The starting design was a 115-residue nanobody set against a YlxR domain-containing protein from the Terrabacteria group, its CDR loops lying across a helix, a strand and neighbouring loops. Nothing here was measured, and the structures and outcomes alike came from computation.

Target: MKQRKVPMRKCVASQEMFPKKHLIRIVRTPDNEIIIDPSGKKSGRGAYLCAKLEYIDMAQKKKALDRALKAQVPSEIYDELREVVKGMDLNE

Starting nanobody: QLQLVESGGGLVQAGGSMRLSCAASRNIRFMSIGWHRQAPGKQRELVAKIRFDETNYADSVKGRFTISRDNTKNTVYLQMNSLKVEDTAVYYCAAIDHYLPKIYWGQGTQVTVSS

Predicted structure:
Amino acid sequence: MKQRKVPMRKCVASQEMFPKKHLIRIVRTPDNEIIIDPSGKKSGRGAYLCAKLEYIDMAQKKKALDRALKAQVPSEIYDELREVVKGMDLNE
Amino acid sequence: QLQLVESGGGLVQAGGSMRLSCAASRNIRFMSIGWHRQAPGKQRELVAKIRFDETNYADSVKGRFTISRDNTKNTVYLQMNSLKVEDTAVYYCAAIDHYLPKIYWGQGTQVTVSS
């Protein structure tokens, strides 16, 4: 596939659909770890979040990832997400 | 890219205490860090693991060993108390960067517990 169509996923913070390439996947693994999954290939229950700081802040405030992953999400995950988004901005 | 250097190993009498250190060459705040050990003729086994504030221990060391971290020094510690001869092993620090399918290993430090 030469990227002729763009997969869409729902952002758990805004409930809006975005191209998958603009989203970050967070996964609850079968071992019940919460991991950021930029490749989208890790096993487990996943949730997508728009890769922008305001959406990360919104998700943390609303506990959107806790609801989507059906687990308590450590605050460190949101700090880690912010670092990931900063890295993406520098590369784009 | 990430280097791990273990220190603190050596010879100790049974019942004694020892603290191992694992110094990382860069920020490890978001990584899972653990200590594994390999005794002669045995498979390498997980001893203790820390991620954020969550710790896990092998049953054989629970209550005797404590893992901790100092993110300002990029260092993880293993405090080993009430040491037994069967704790004799090479101890390895390992780090998992959850963004990459890679485990970073240190070179190991020998711990020998004599009776």

Numbering runs sequentially along each chain rather than by an antibody scheme. In CDR1, Arg29 formed a salt bridge with target Asp79, and Phe30 lay over the target's helical Asp79, Glu80 and Glu83. In CDR2, Lys49 paired with target Glu33, Arg51 hydrogen-bonded to the backbone of target Ile34, Phe52 rested on target Glu76 and Ile77, and Asp53 sat near the like-charged Glu76. In CDR3, His98 leaned on target Ile35, and Tyr99 on target Ile36, Pro38 and Val84.

## Candidate 1: Y99D

Y99D, in CDR3, gave a predicted loss against the starting design. The tyrosine had covered a nonpolar patch made of target Ile36, Pro38 and Val84, and the aspartate variant could not be placed with confidence. A short, charged side chain was probably a poor substitute for a ring on that surface.

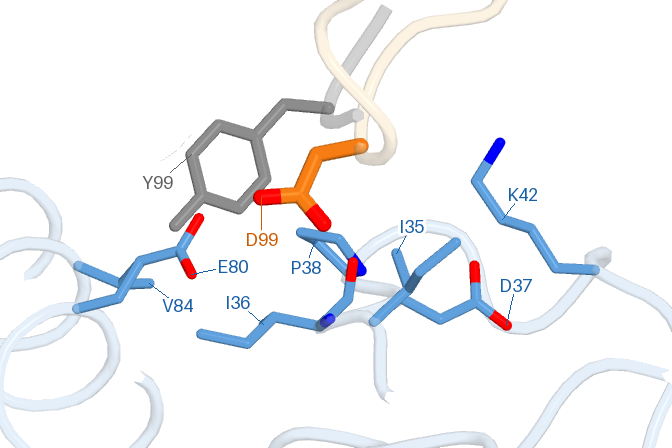
Y99D laid onto the earlier pose, with the old side chain gray, the new one orange and target residues, including Ile36, Pro38 and Val84, blue. These views use one predicted model apiece and draw its polar contacts as dashes; only those that persist from model to model count as bonds in the text.

## Candidate 2: R51D

Predicted affinity decreased with R51D in CDR2. Arginine had donated a hydrogen bond to the backbone of target Ile34, and no reliable pose emerged without it. Aspartate cannot donate that bond, and it would presumably have been repelled by target Glu33 and Glu80 nearby.

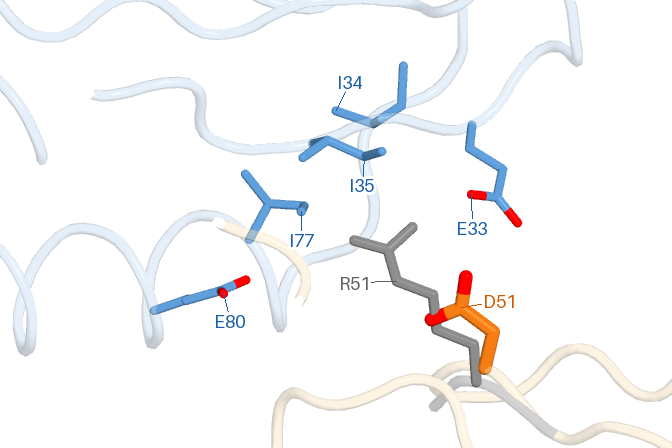
R51D laid onto the earlier pose, with target Glu33, Ile34 and Glu80.

## Candidate 3: F52H

The next CDR2 swap, F52H, was predicted to be harmful. Phe52 had lain against Glu76 and Ile77 on the target helix, whereas the histidine variant's placement was uncertain. Histidine keeps a flat ring but is smaller and more polar, which likely suited the isoleucine less well.

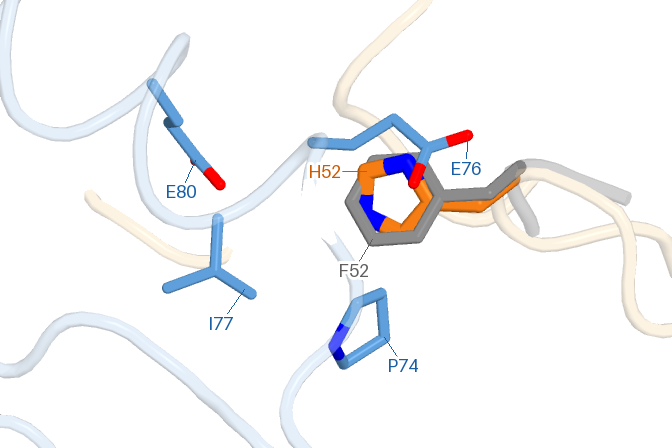
F52H overlaid on the earlier pose, beside target Pro74, Glu76 and Ile77.

## Candidate 4: F30Y

With F30Y in CDR1, the nanobody was predicted to bind more weakly. Phe30 had lain across target Asp79, Glu80 and Glu83, and adding just a hydroxyl left no trustworthy pose. The extra group may have been hard to fit or costly to strip of water, but there were no new contacts to judge from.

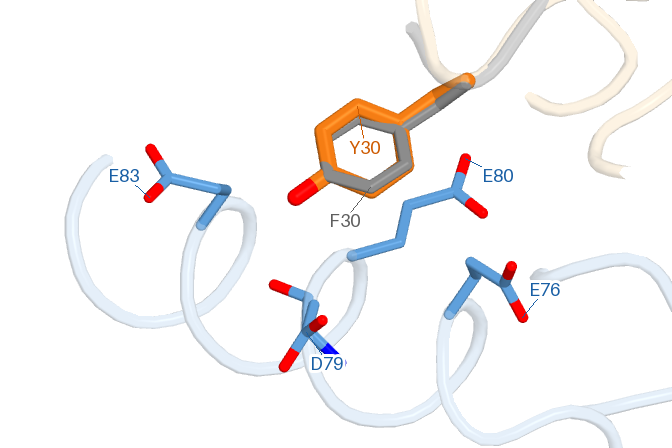
F30Y on the earlier pose, with target Asp79, Glu80 and Glu83.

## Candidate 5: R51W

R51W was inferior by the score, so the starting design remained the running best. The model could not settle where this variant sat, leaving no evident substitute for the hydrogen bond to target Ile34. Bulk alone apparently could not replace arginine's flexible reach and charged tip.

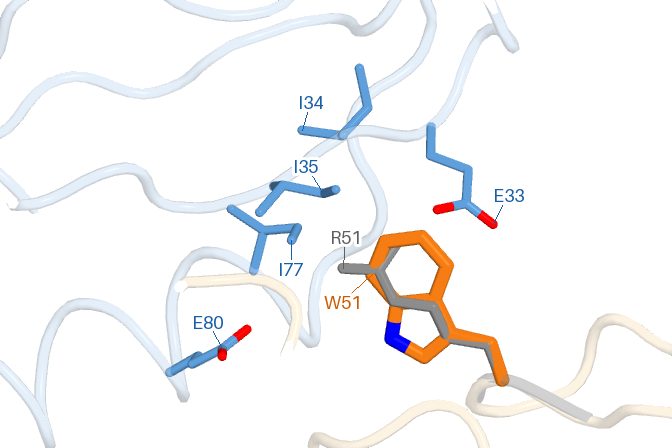
R51W on the earlier pose, near target Glu33, Ile34 and Ile35.

## Candidate 6: E54R

E54R, a charge reversal in CDR2, brought a predicted gain and became the running best. Glu54 had made no lasting contact with the target. Arg54 formed a salt bridge with target Glu33, and the binder's Arg51 picked one up with the same glutamate. Trading an acid for a base plausibly made the whole loop a better match for this acidic surface.

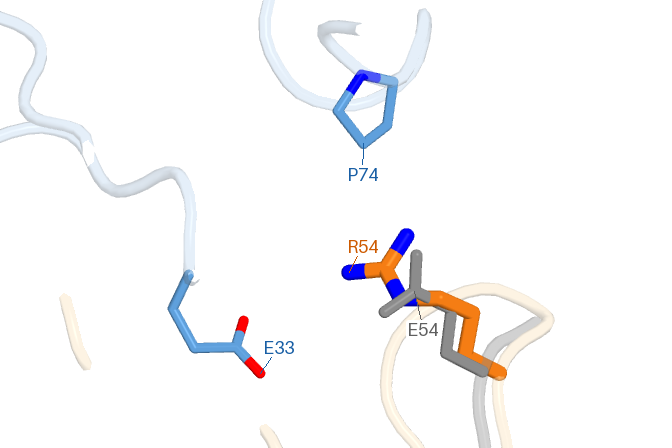
E54R with target Glu33 and Pro74.

## Candidate 7: R51Y

Made on top of E54R, R51Y caused a large predicted loss. Arg51 by now held both the salt bridge to target Glu33 and the hydrogen bond to the Ile34 backbone, while the tyrosine variant had no dependable pose. Tyrosine can donate a hydrogen bond, but a rigid, neutral ring was unlikely to do both jobs.

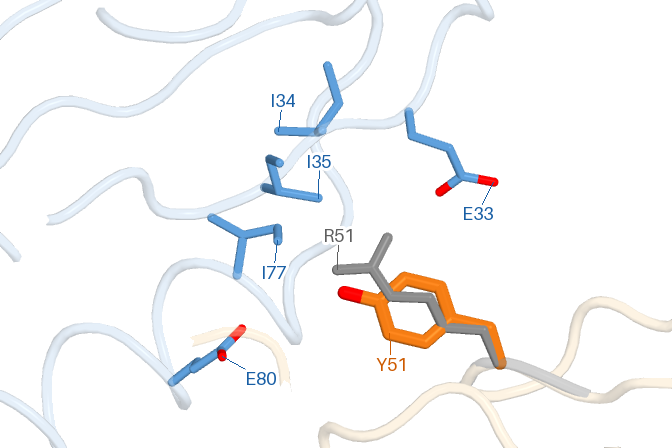
R51Y superposed on the earlier pose, with target Glu33, Ile34 and Glu80.

## Candidate 8: I33V

Predicted affinity increased sharply with I33V in CDR1, which joined E54R in the running best. Neither isoleucine nor valine at this binder position touched the target consistently, so the contacts did not explain the result. The slightly smaller side chain may have let the nanobody's own loops settle differently, though that is conjecture.

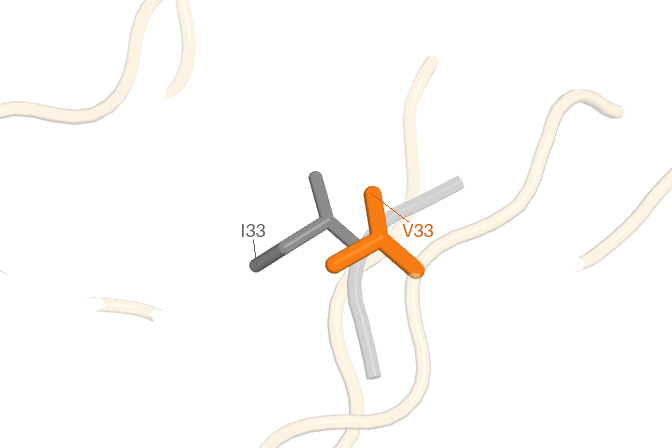
I33V in the binder, with no target residue close enough to be drawn.

## Candidate 9: P101D

P101D, in CDR3, was predicted to be helpful and was carried forward with E54R/I33V. The proline had only grazed Lys42 in a target loop, whereas the aspartate formed a salt bridge with it. Lys42 was the basic exception in a largely acidic site, which probably explains why an acid suited this spot. Removing proline may also have relaxed the backbone.

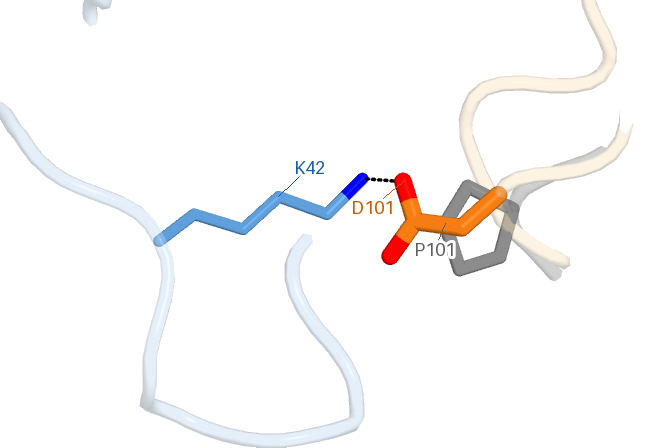
P101D beside target Lys42.

## Candidate 10: R29A

R29A in CDR1 was inferior by the score to the running best, now E54R/I33V/P101D. Arg29 had both lain against target Asp79 and paired with its charge, while alanine kept no regular contact. The simplest reading was that a methyl group lacked the length and the charge to engage the helix.

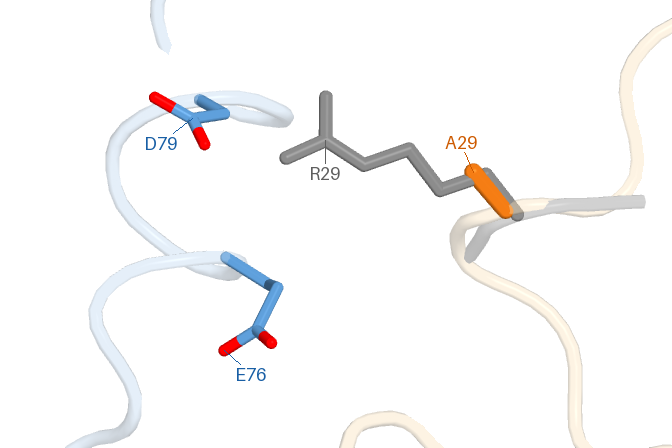
R29A with target Glu76 and Asp79.

## Candidate 11: R54L

A predicted loss followed R54L. In the running best, Arg54 no longer bridged to target Glu33 and only brushed target Asn32 and Gln72; leucine found no stable partner at all. With so little direct contact at stake, the cost may have come from losing positive charge near an acidic surface, or from exposing a greasy side chain.

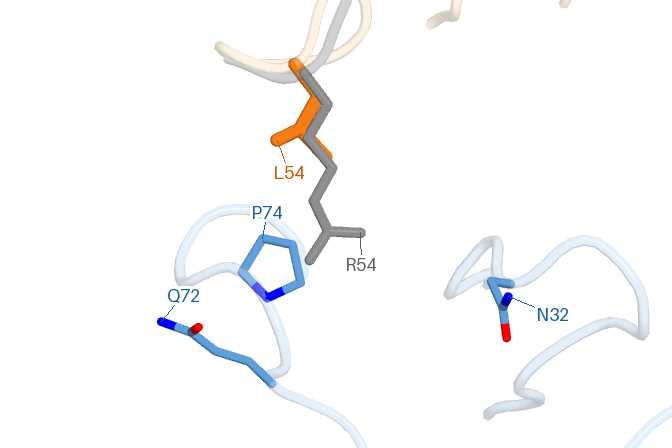
R54L with target Asn32, Gln72 and Pro74.

## Candidate 12: S32R

The CDR1 variant S32R was predicted to bind far more weakly. The binder's Ser32 had made no persistent contact, and Arg32 gained a salt bridge with target Glu33. The binder's Arg51 also came to press on Glu33 and pair with target Glu80, to which Tyr99 now hydrogen-bonded. These seemingly favorable contacts did not account for the outcome. Perhaps the large side chain crowded its neighbours into a poorer arrangement.

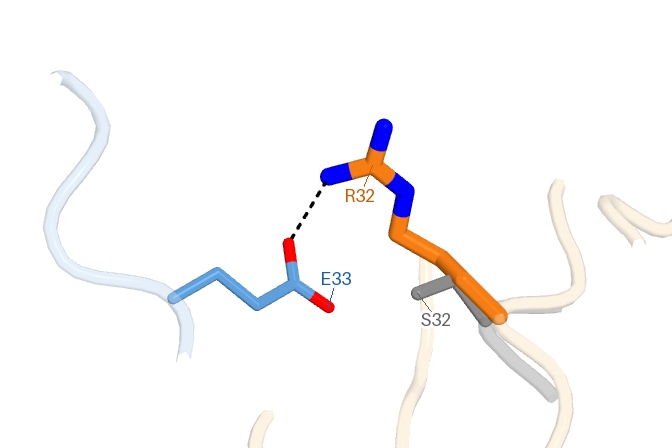
S32R beside target Glu33.

## Candidate 13: F30H

Predicted affinity decreased steeply with F30H. Phe30 had by this point spread over target Glu76, Asp79, Glu80 and Glu83, and the histidine variant yielded no convincing pose. Taken with F30Y, this suggested that the spot preferred a wholly nonpolar ring, likely one resting on the carbon stems of those acidic side chains.

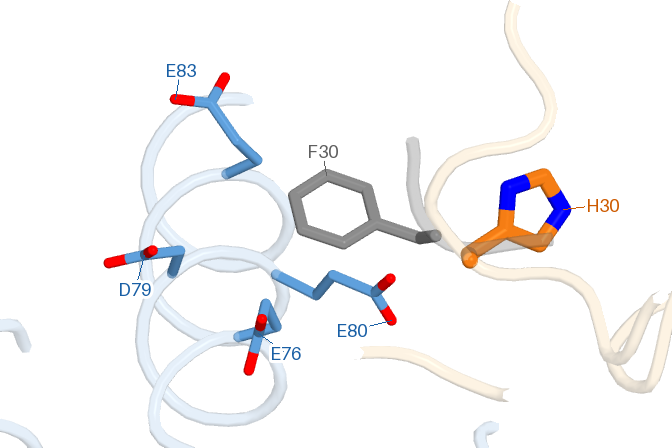
F30H with target Glu76, Asp79, Glu80 and Glu83.

## Candidate 14: R29E

Reversing a CDR1 charge with R29E was predicted to be harmful. The salt bridge and close fit with target Asp79 gave way to one carboxylate sitting near another. Since alanine had also fallen short, losing the arginine may have mattered as much as adding the repulsion.

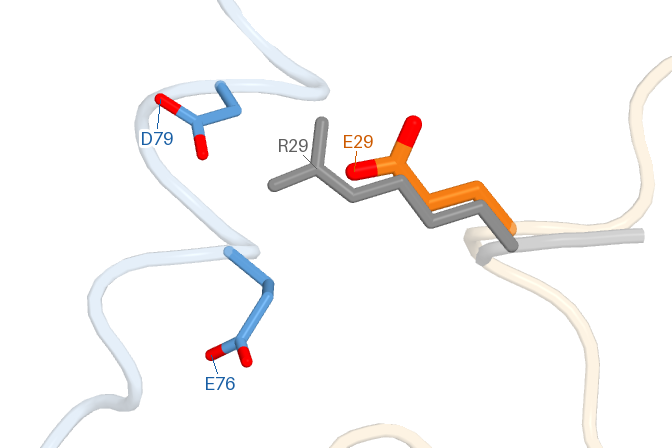
R29E near target Glu76 and Asp79.

## Candidate 15: D53G

D53G in CDR2 was predicted to be harmless, but offered no clear gain and was not kept. Asp53 had sat close to the like charge of target Glu76, and glycine removed that pairing without adding a contact. Either the repulsion was mild, or a looser backbone may have offset the relief.

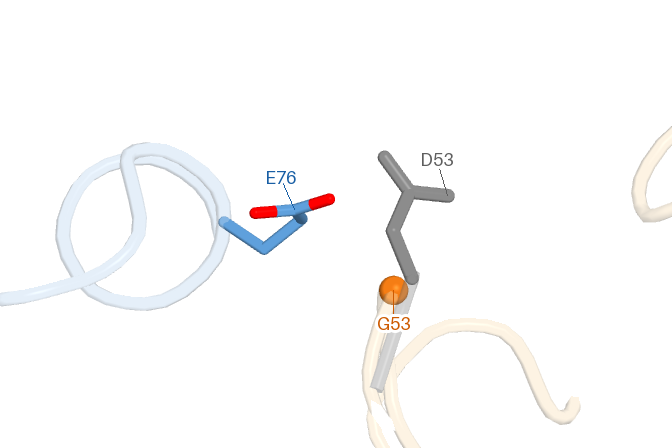
D53G beside target Glu76.

## Candidate 16: R54K

Predicted affinity was essentially unchanged by R54K, and the running best kept its arginine. Lysine formed a salt bridge with target Glu33, where arginine had merely skimmed target Asn32 and Gln72. With both bases ahead of glutamate or leucine, positive charge seemed to matter more here than any particular partner.

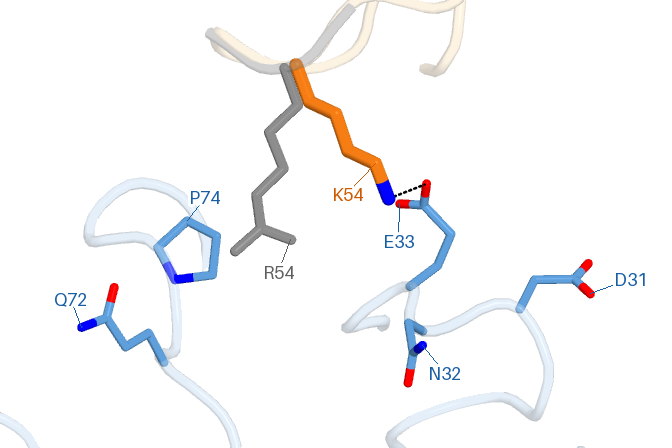
R54K with target Asn32, Glu33 and Gln72.

## Candidate 17: R51N

R51N was far inferior by the score. Arginine had engaged target Glu33 and the Ile34 backbone, and the asparagine variant could not be positioned reliably. Asparagine can donate hydrogen bonds but is short and neutral. Like aspartate, tryptophan and tyrosine, it probably lacked the needed combination of reach and positive charge.

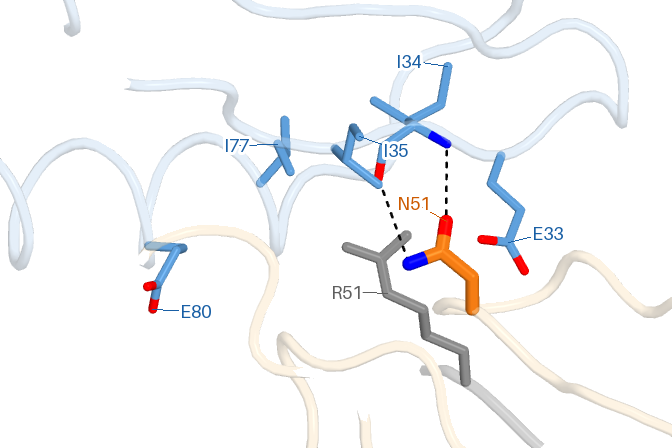
R51N laid onto the earlier pose, with target Glu33, Ile34 and Ile35.

## Candidate 18: I96Y

I96Y in CDR3 came out about level by the score and was not carried forward. Ile96 had no regular target contact, and the longer tyrosine only just reached target Lys42. So glancing a touch presumably added little.

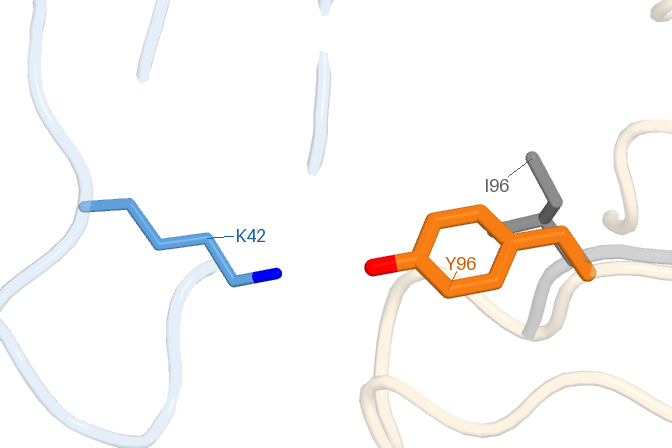
I96Y near target Lys42.

## The best design and what the target favored

The best design overall was candidate 9, carrying I33V/E54R/P101D. It was predicted to bind far more tightly than the start, and its interface was modelled with confidence.

Final nanobody: QLQLVESGGGLVQAGGSMRLSCAASRNIRFMSVGWHRQAPGKQRELVAKIRFDRTNYADSVKGRFTISRDNTKNTVYLQMNSLKVEDTAVYYCAAIDHYLDKIYWGQGTQVTVSS

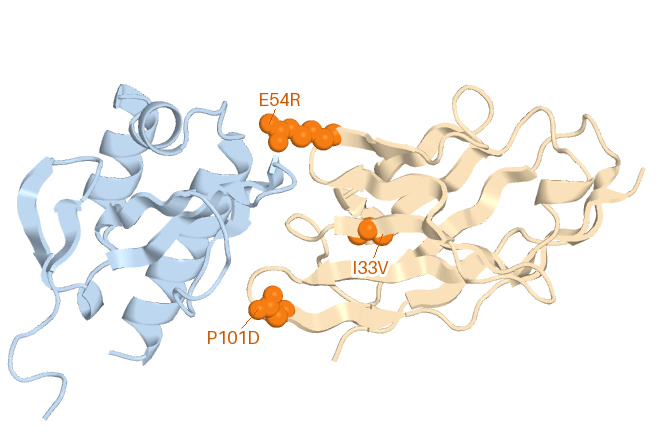
The whole final complex, with the target pale blue, the binder pale orange and the side chains changed by I33V/E54R/P101D as orange spheres.

The predictions favored a binder that met this mostly acidic site with aromatic rings and well-placed positive charges. On the target helix, that meant Arg29 against Asp79, Phe30 across the acidic side chains from Glu76 to Glu83, and Phe52 on Glu76, Ile77 and the adjoining Pro74. On the target strand, it meant Arg51 holding Glu33 and the Ile34 backbone, a role no tested replacement filled. CDR3 laid Tyr99 on the target's Ile36, Pro38 and Val84, and did better with aspartate than proline at 101, opposite target Lys42. Its His98 contacted target Ile35 and Lys42 but was never varied.

Around that core, the predictions preferred arginine or lysine at binder position 54 and, strongly, valine over isoleucine at 33, despite its lack of direct contact. They were indifferent to the swaps tried at 53 and 96. They argued against more polar rings at 30 and 52, acids at 29, 51, 54 or 99, trimming Arg29 to alanine, and arginine at 32, where extra salt bridges came with a large predicted loss.